# Fitting a nanobody to the surface of UspA

This site on the bacterial universal stress protein UspA poses a problem of mixed chemistry. A strand carrying hydrophobic side chains lies alongside a polar loop and helices rich in charged residues. Burying hydrophobic surface is generally favorable, but stripping water from the charged groups nearby is costly unless they find new partners.

Target sequence: MNIVVAYRSSKLAMKMLDTAIEHAKNYNGTIFVVTSLEGGSKQDVDEVNEARDSLEHAKKRIEKEGIACETHLLVHGLSAGEDIVEFAKEKKADEIIVGVQKKSKVGKFLMGSTAQHIILSAHCPVIAVKY

Starting nanobody: QVQLVESGGGLVQAGGSLRLSCAASGSTSGIIVMGWYRQAPGKQRDFLAVILISGVALYADSVKGRFTISRDNAKNTAYLQMNSLKVEDTAVYYCAAGRDVQLAGAYWGQGTQVTVSS

Folding the sequences together gives this model.
């Protein structure tokens, strides 16, 4: 089983990783932790290093649980959602895990453009994790 | 398919310099990241540097300040300028190319030998 996590460093990140770990244990799966940096040509070294370090911490957390893990920092010229959907298709992902966060005091959920694109365009089931 | 061809390896005295080249050919439209790794006999393959199509470069701490990666996007070619070479830099140097910074699932060259003599 191939699980793709659309990863960003945040408080929600831990819930997404924990969900992926639980599913991987149940199905003897591999986790692909993926971050996409939009705007390829406008990147700077600090942004790339921060993303790389965050992915390495995620990998260590997953491998501590005895689960096979790959990390991928995508730097395509596409949007983050398009990059992740394309990556998931190429890896023949069985599911994609995305984060959504509660935006307002009235309990509304706001879905960023990345999560929305993944949900609408993915070839496989998408699991939305909220906090 | 992508083919990577390294050149510029050879024998050099300690303190000297070499410039490695890696030319990519074939279906190169998916190559966003190019990088250099090396492997000494009996050791694991070590990361040296990567360069993104944007020109952003990342280096291993062991080679910062001595090695400089660059690329010519029009030629699909990456370069590694190696200065102040040490005997411990002796290894087979490999070019890799792909679409992510980790170069997971990357295309690899066959390698070029660099030998640094004292």
């Amino acid at each position: 089983m191939n699980i793709v996590v659309a990863y960003r460093s945040s408080k929600l990140a831990m819930k997404m990783l924990d969900t992926a770990i639980e599913h991987a244990k149940n199905y003897n799966g591999t986790i692909f932790v993926v971050t996409s940096l939009e705007g390829g040509s406008k990147q700077d070294v600090d942004e790339v290093n921060e993303a790389r370090d965050s992915l390495e911490h995620a990998k260590k957390r997953i491998e501590k649980e005895g689960i096979a893990c790959e990390t991928h920092l995508l730097v395509h010229g596409l949007s983050a959602g398009e990059d992740i959907v394309e990556f998931a298709k190429e890896k023949k992902a069985d599911e994609i895990i995305v984060g959504v966060q509660k935006k307002s005091k009235v309990g509304k959920f706001l879905m960023g453009s990345t999560a929305q694109h993944i949900i609408l365009s993915a070839h496989c089931p998408v699991i939305a994790v909220k906090y | 398919q992508v083919q990577l061809v390294e050149s510029g390896g050879g024998l050099v005295q300690a303190g000297g310099s070499l410039r490695l080249s890696c030319a990519a050919s074939g279906s190169t439209s998916g190559i966003i990241v190019m990088g250099w790794y090396r492997q000494a006999p009996g050791k694991q393959r070590d990361f040296l540097a990567v360069i993104l199509i944007s020109g952003v470069a990342l280096y291993a701490d062991s080679v910062k300040g001595r090695f400089t990666i660059s690329r010519d996007n029009a030629k699909n070619t990456a370069y590694l300028q190696m200065n102040s070479l040490k005997v411990e830099d002796t290894a087979v140097y490999y070019c890799a190319a792909g679409r992510d910074v980790q170069l997971a699932g990357a295309y690899w060259g066959q390698g070029t030998q660099v030998t640094v003599s004292s």

All structures and binding outcomes here are computational predictions, and none comes from an assay. Residues are numbered sequentially along each chain, without an antibody numbering scheme. A script chooses the swaps, and each candidate is built on the running best, initially the starting nanobody.

## The binder's CDR loops

The first candidate carries R99F+D100E in CDR3. The starting nanobody has no reliable placement on the target, so the partners of its Arg99 and Asp100 are unknown. Predicted affinity decreases relative to the running best. The pair trades a positive charge for an aromatic ring and lengthens an acid, but the pose stays uncertain and neither swap can be singled out.

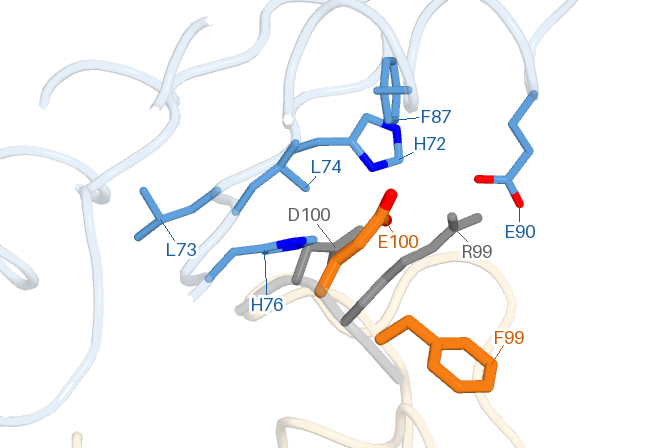
R99F+D100E near target His72, Leu73, Leu74, Phe87 and Glu90, with old side chains in gray, new ones in orange and target residues in blue. Only one of the repeated predictions is pictured each time, with dashes for its possible hydrogen bonds; some don't hold up in repeat predictions, and the text doesn't count them.

L58N+Q102N puts asparagine in both CDR2 and CDR3, replacing residues whose contacts cannot be assigned. Modelled binding is worse than that of the running best. No dependable pose emerges to show whether the lost leucine or the shortened amide matters more.

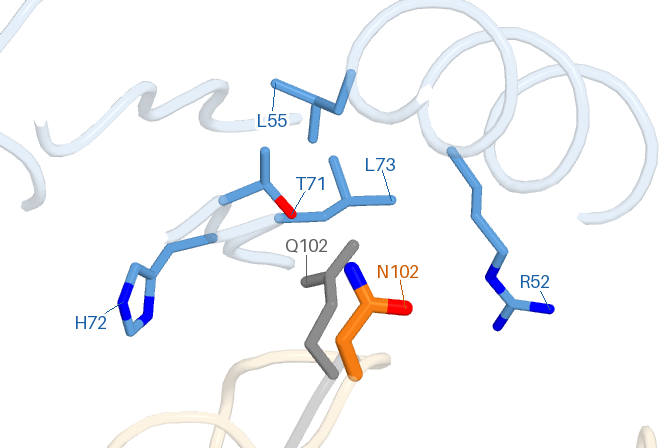
Q102N beside target Arg52, Leu55, Thr71, His72 and Leu73.

L52D replaces the binder's Leu52, a CDR2 residue with no established partner, with a short acid. The calculation suggests that it impairs binding. Placement remains unresolved, though a charge would be costly if this position needs to be buried.

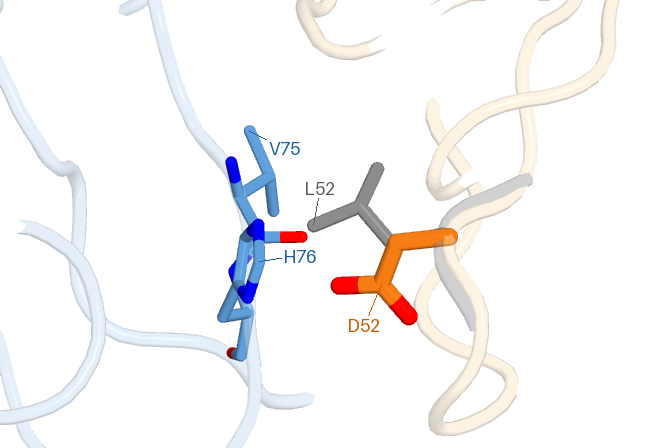
L52D near target Val75 and His76, with the old binder laid onto the new pose.

V33Y exchanges the compact Val33 of CDR1, whose contacts are also undefined, for a large aromatic residue. Computed affinity falls relative to the running best. Crowding is one possible cause, but there is no trustworthy geometry to check it against.

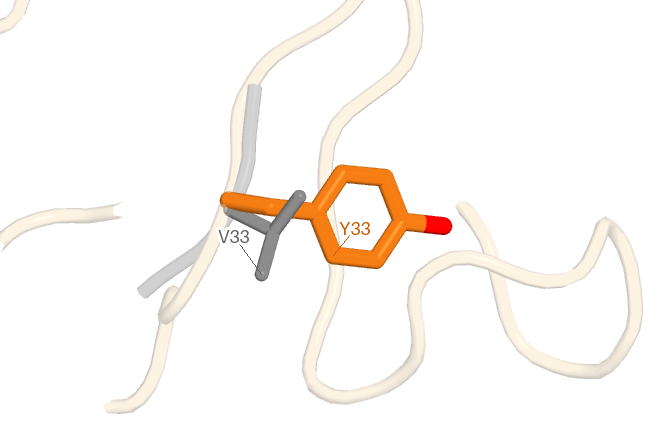
V33Y, with the old binder superimposed on the new pose.

V56A trims the binder's Val56 in CDR2, again without known contacts. Predicted binding is weaker than that of the running best. The complex is still poorly defined, so a loss of useful hydrophobic surface is only a guess.

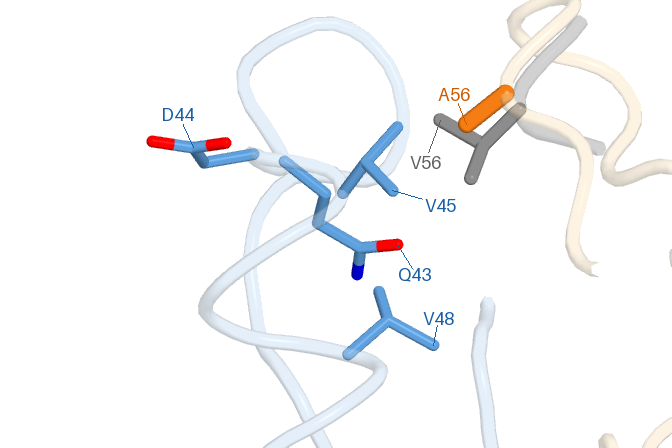
V56A beside target Gln43, Asp44, Val45 and Val48.

I32Y+D100N adds an aromatic ring to CDR1 and neutralizes an acid in CDR3, at positions with no assigned partners. The pair is predicted to make little difference to binding, and the starting nanobody stays. The pose is still unsettled. Both swaps may be nearly neutral, or their effects may cancel.

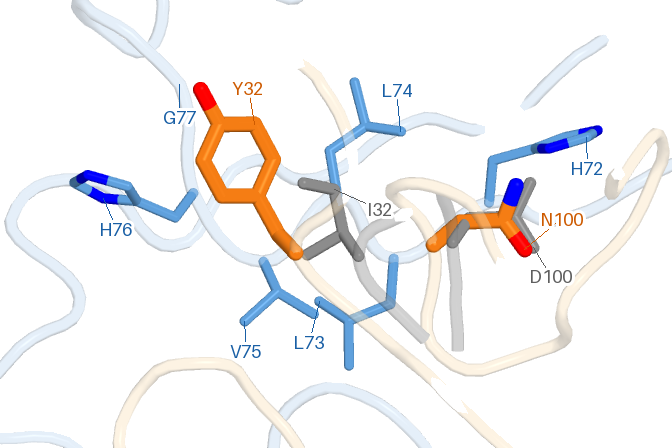
I32Y+D100N along the target segment from His72 to Gly77.

L52N+A104L makes the binder's Leu52 polar and enlarges its Ala104 in CDR3. Neither has a known contact. Expected affinity decreases relative to the running best, and no clear pose results. Both polar replacements of Leu52 accompany a decline, although here the second swap could also be responsible.

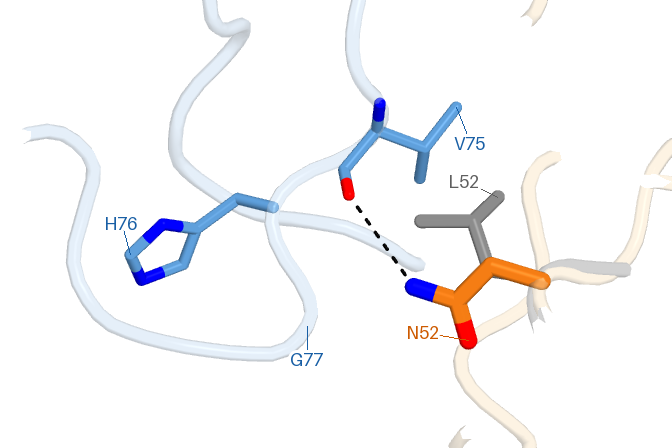
L52N near target Val75, His76 and Gly77, with the old binder overlaid on the new pose.

## The target's strand and acidic helix

I32K replaces the branched Ile32 of CDR1, still without a defined partner, with a long, positively charged side chain. Predicted binding is better than that of the running best, and the swap is carried forward. The nanobody now has a credible pose, with its Lys32 resting against target Val75. Lysine's hydrocarbon stem may supply the packing while its charged tip stays hydrated, though this contact alone hardly explains why the pose settles.

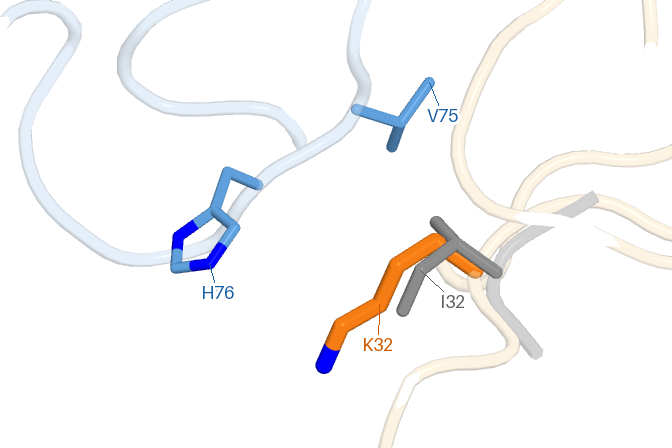
I32K beside target Val75 and His76.

G30R+Q102N alters CDR1 and CDR3. The binder's Gly30 has no persistent contact, while its Gln102 lies against target His72 and Leu73 and hydrogen-bonds to the Leu73 backbone. The pair improves computed binding and joins the running best.

The new Arg30 forms salt bridges with target Glu86 and Glu90, whereas Asn102 only grazes target Arg52 and Thr71. Elsewhere, binder Arg99 gains a salt bridge to Glu86, binder Asp100 takes up a hydrogen bond to the Leu73 backbone, and binder Leu58 leaves target Val48. Charge pairing with the acidic helix plausibly outweighs the lost packing, but the swaps are not tested separately.

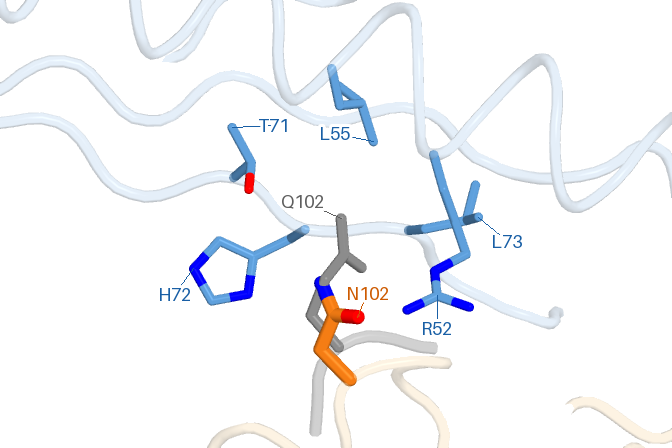
Q102N among target Arg52, Leu55, Thr71, His72 and Leu73.

## The target's polar loop

S54N+V56F enlarges two CDR2 residues. Binder Ser54 touches and hydrogen-bonds to target Gln43, and binder Val56 sits against target Gln43, Asp44 and Val45. Predicted affinity drops sharply relative to the running best, and the binder loses its defined placement. The fit here may be too close for larger groups. Since V56A also fares poorly, position 56 may prefer something near valine's size.

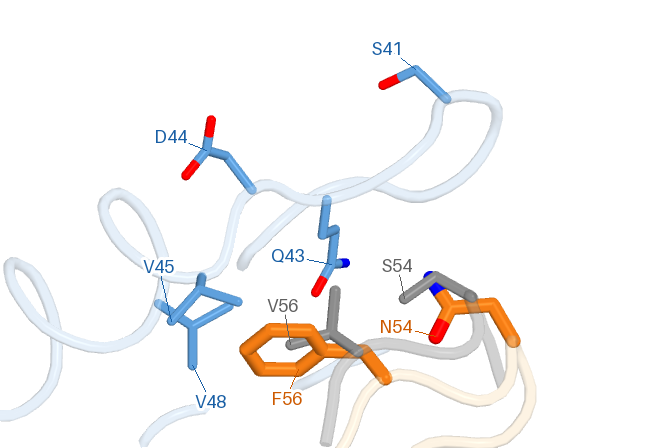
S54N+V56F beside target Ser41, Gln43, Asp44, Val45 and Val48.

## The strand and its neighboring helices

R30G+D100G removes two binder side chains. Arg30 pairs with target Glu86 and Glu90. Asp100 contacts target His72 and Leu74 and hydrogen-bonds to His72 and the Leu73 backbone. Modelled binding is far worse than that of the running best, with no reliable pose. Losing attachments to helix and strand together is a likely cause, and the glycines may also loosen the loops.

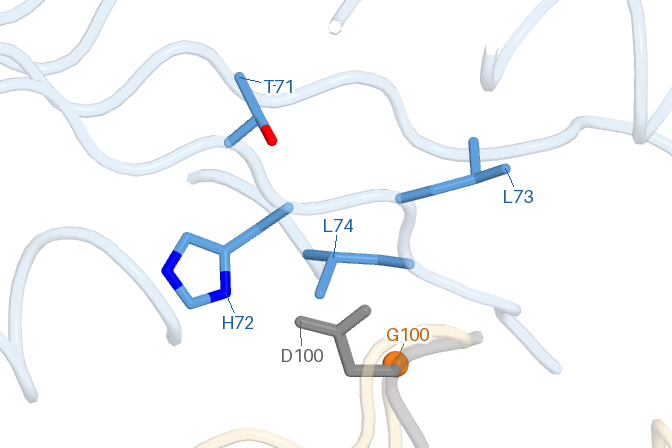
D100G beside target Thr71, His72, Leu73 and Leu74.

N102G+A104D changes two lightly engaged CDR3 residues: Asn102 brushes target Arg52 and Thr71, and Ala104 just reaches target His72. The pair is predicted to improve binding, and both swaps are kept.

Gly102 makes no lasting contact, Asp104 settles against His72, and binder Val56 gains contact with target Val48. Asp104 also sits near target Glu70, where like charges should repel. The added packing may outweigh that penalty, or glycine may let CDR3 adopt an easier conformation.

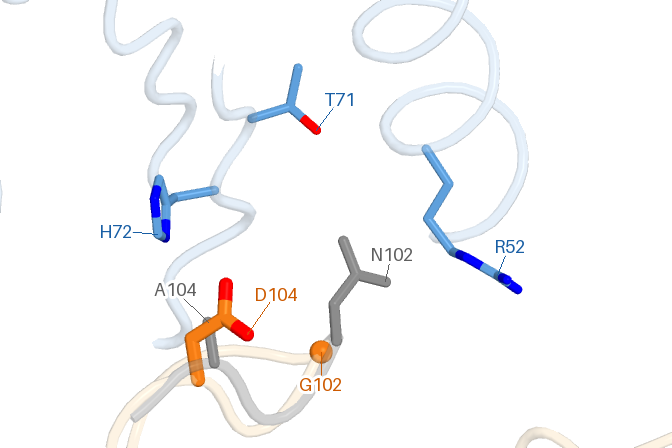
N102G+A104D near target Arg52, Thr71 and His72.

L58I+G102N reshapes binder Leu58, which now leans on target Arg52, and restores asparagine in place of the unengaged Gly102. Computed affinity decreases greatly relative to the running best.

Ile58 contacts target Val48 instead, and Asn102 hydrogen-bonds to target Thr71. Meanwhile, binder Ser54 loses its packing against target Gln43, as does binder Val56 against Val48. Isoleucine branches closer to the backbone and may displace its CDR2 neighbors, although the loss of glycine could contribute. A new hydrogen bond does not guarantee a better interface.

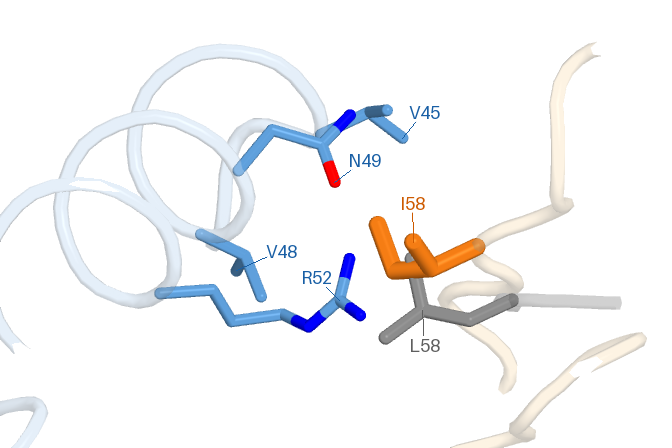
L58I among target Val45, Val48, Asn49 and Arg52.

R99N+D100S removes adjacent charges from CDR3. Arg99 forms salt bridges with target Glu86 and Glu90, and its backbone hydrogen-bonds to that of target Val75. Asp100 hydrogen-bonds to target His72 and lies against His72 and Leu74. Expected binding is worse than that of the running best.

Asn99 keeps only the backbone bond, Ser100 keeps only the Leu74 contact, and binder Val56 loses target Val48. Because the backbone pairing survives, the decline probably reflects the missing side-chain interactions.

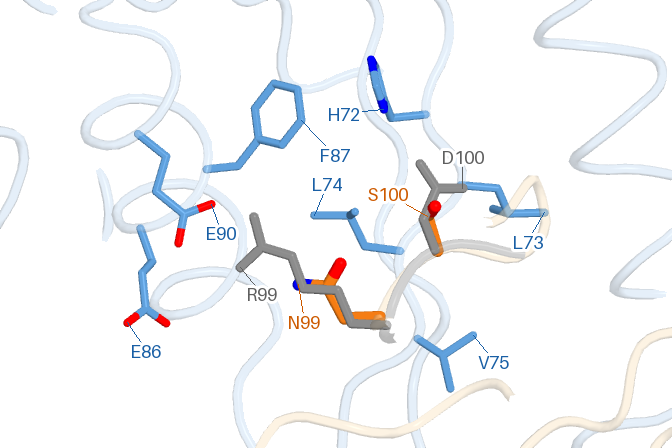
R99N+D100S with target His72, Leu74, Val75, Glu86 and Glu90.

S54N+L58N replaces binder Ser54, hydrogen-bonded to target Gln43, and binder Leu58, packed against target Arg52. The pair is predicted to impair binding severely, and the nanobody can no longer be placed with confidence. Both candidates containing S54N lose their pose, which suggests limited room at that position, but each carries a second swap that could account for it.

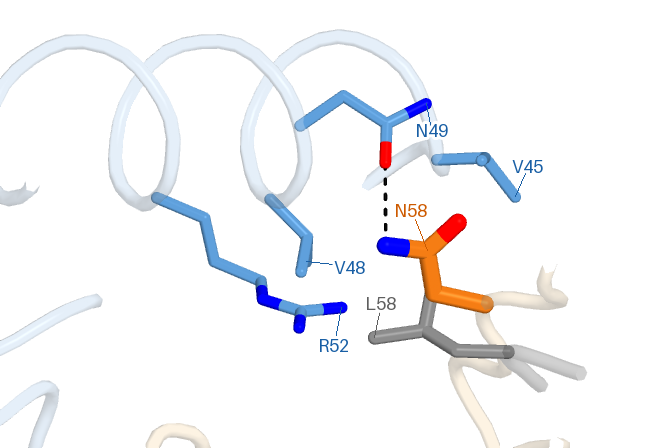
L58N near target Val45, Val48, Asn49 and Arg52.

L103F puts an aromatic ring in place of CDR3's Leu103, which has no sustained contact with the target. Predicted affinity increases relative to the running best, and the swap is retained.

Phe103 has no steady partner either, so direct contact does not explain the gain. Binder Arg99 adds a salt bridge to target Asp83 and a hydrogen bond to its backbone, and binder Asp104 pairs with target Lys91. In exchange, binder Arg30 loses its bridge to Glu90 and binder Asp100 its packing against His72. The ring may act indirectly by shifting CDR3.

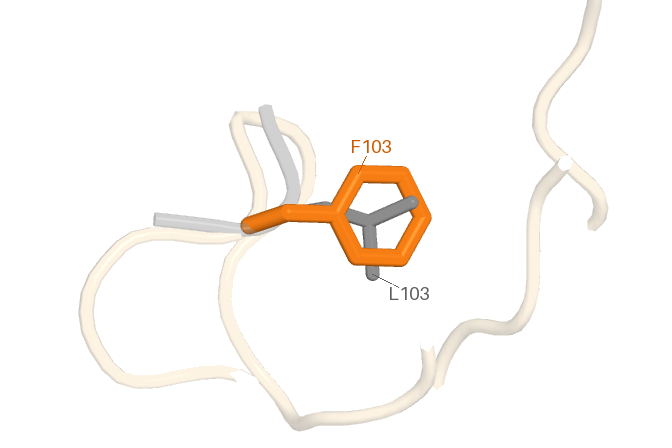
L103F, with no target residue close enough to be drawn.

L58N alone replaces the binder leucine resting on target Arg52 with a polar residue of similar shape. Computed binding is far worse than that of the running best. Asn58 only skims target Val48, Asn49 and Arg52. Leucine probably supplies nonpolar surface against the arginine's long side chain, with a reach that asparagine lacks and isoleucine may not reproduce. This swap could also explain much of the decline with S54N+L58N.

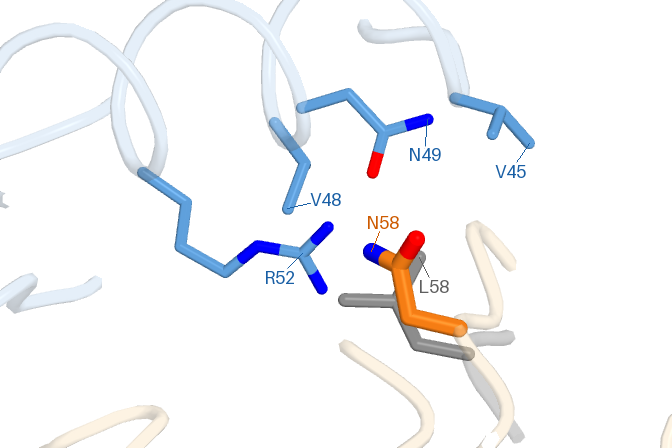
L58N facing target Val45, Val48, Asn49 and Arg52.

## The whole interface

The overall best is the L103F candidate, which differs from the start by G30R+I32K+Q102G+L103F+A104D. Its predicted binding is far better than that of the starting nanobody, and its interface is modelled with moderate confidence.

Final sequence: QVQLVESGGGLVQAGGSLRLSCAASGSTSRIKVMGWYRQAPGKQRDFLAVILISGVALYADSVKGRFTISRDNAKNTAYLQMNSLKVEDTAVYYCAAGRDVGFDGAYWGQGTQVTVSS

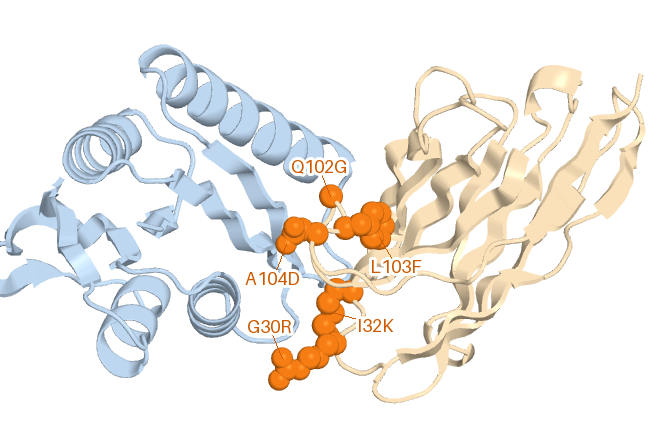
The whole final complex, with the target in pale blue, the binder in pale orange and side chains that differ from the start as orange spheres.

Along the target's strand, the predictions favor backbone pairing supported by aliphatic packing. Binder Arg99 and Val101 make backbone hydrogen bonds with target Val75 and Leu73, respectively, while binder Lys32, Val33 and Leu52 gather around Val75. Aspartate at binder position 100 supplies a hydrogen bond to target His72.

At the acidic helix, they favor long, positive side chains: binder Arg30 meets target Glu86, and binder Arg99 reaches Asp83, Glu86 and Glu90. Binder Asp104 complements target Lys91 despite the nearby Glu70. Phenylalanine at binder position 103 appears to help indirectly, and the evidence for glycine at 102 comes only from paired swaps.

At the polar loop and adjoining helix, they favor a closely fitted CDR2, with a small hydrogen-bonding Ser54 at target Gln43, Val56 against Val45 and Val48, and Leu58 on Arg52. Single swaps argue against an acid at binder position 52, a bulky ring at 33, a smaller residue at 56 and especially asparagine at 58. Paired swaps also caution against enlarging positions 54 and 56 together, or stripping the charged side chains from 30, 99 and 100.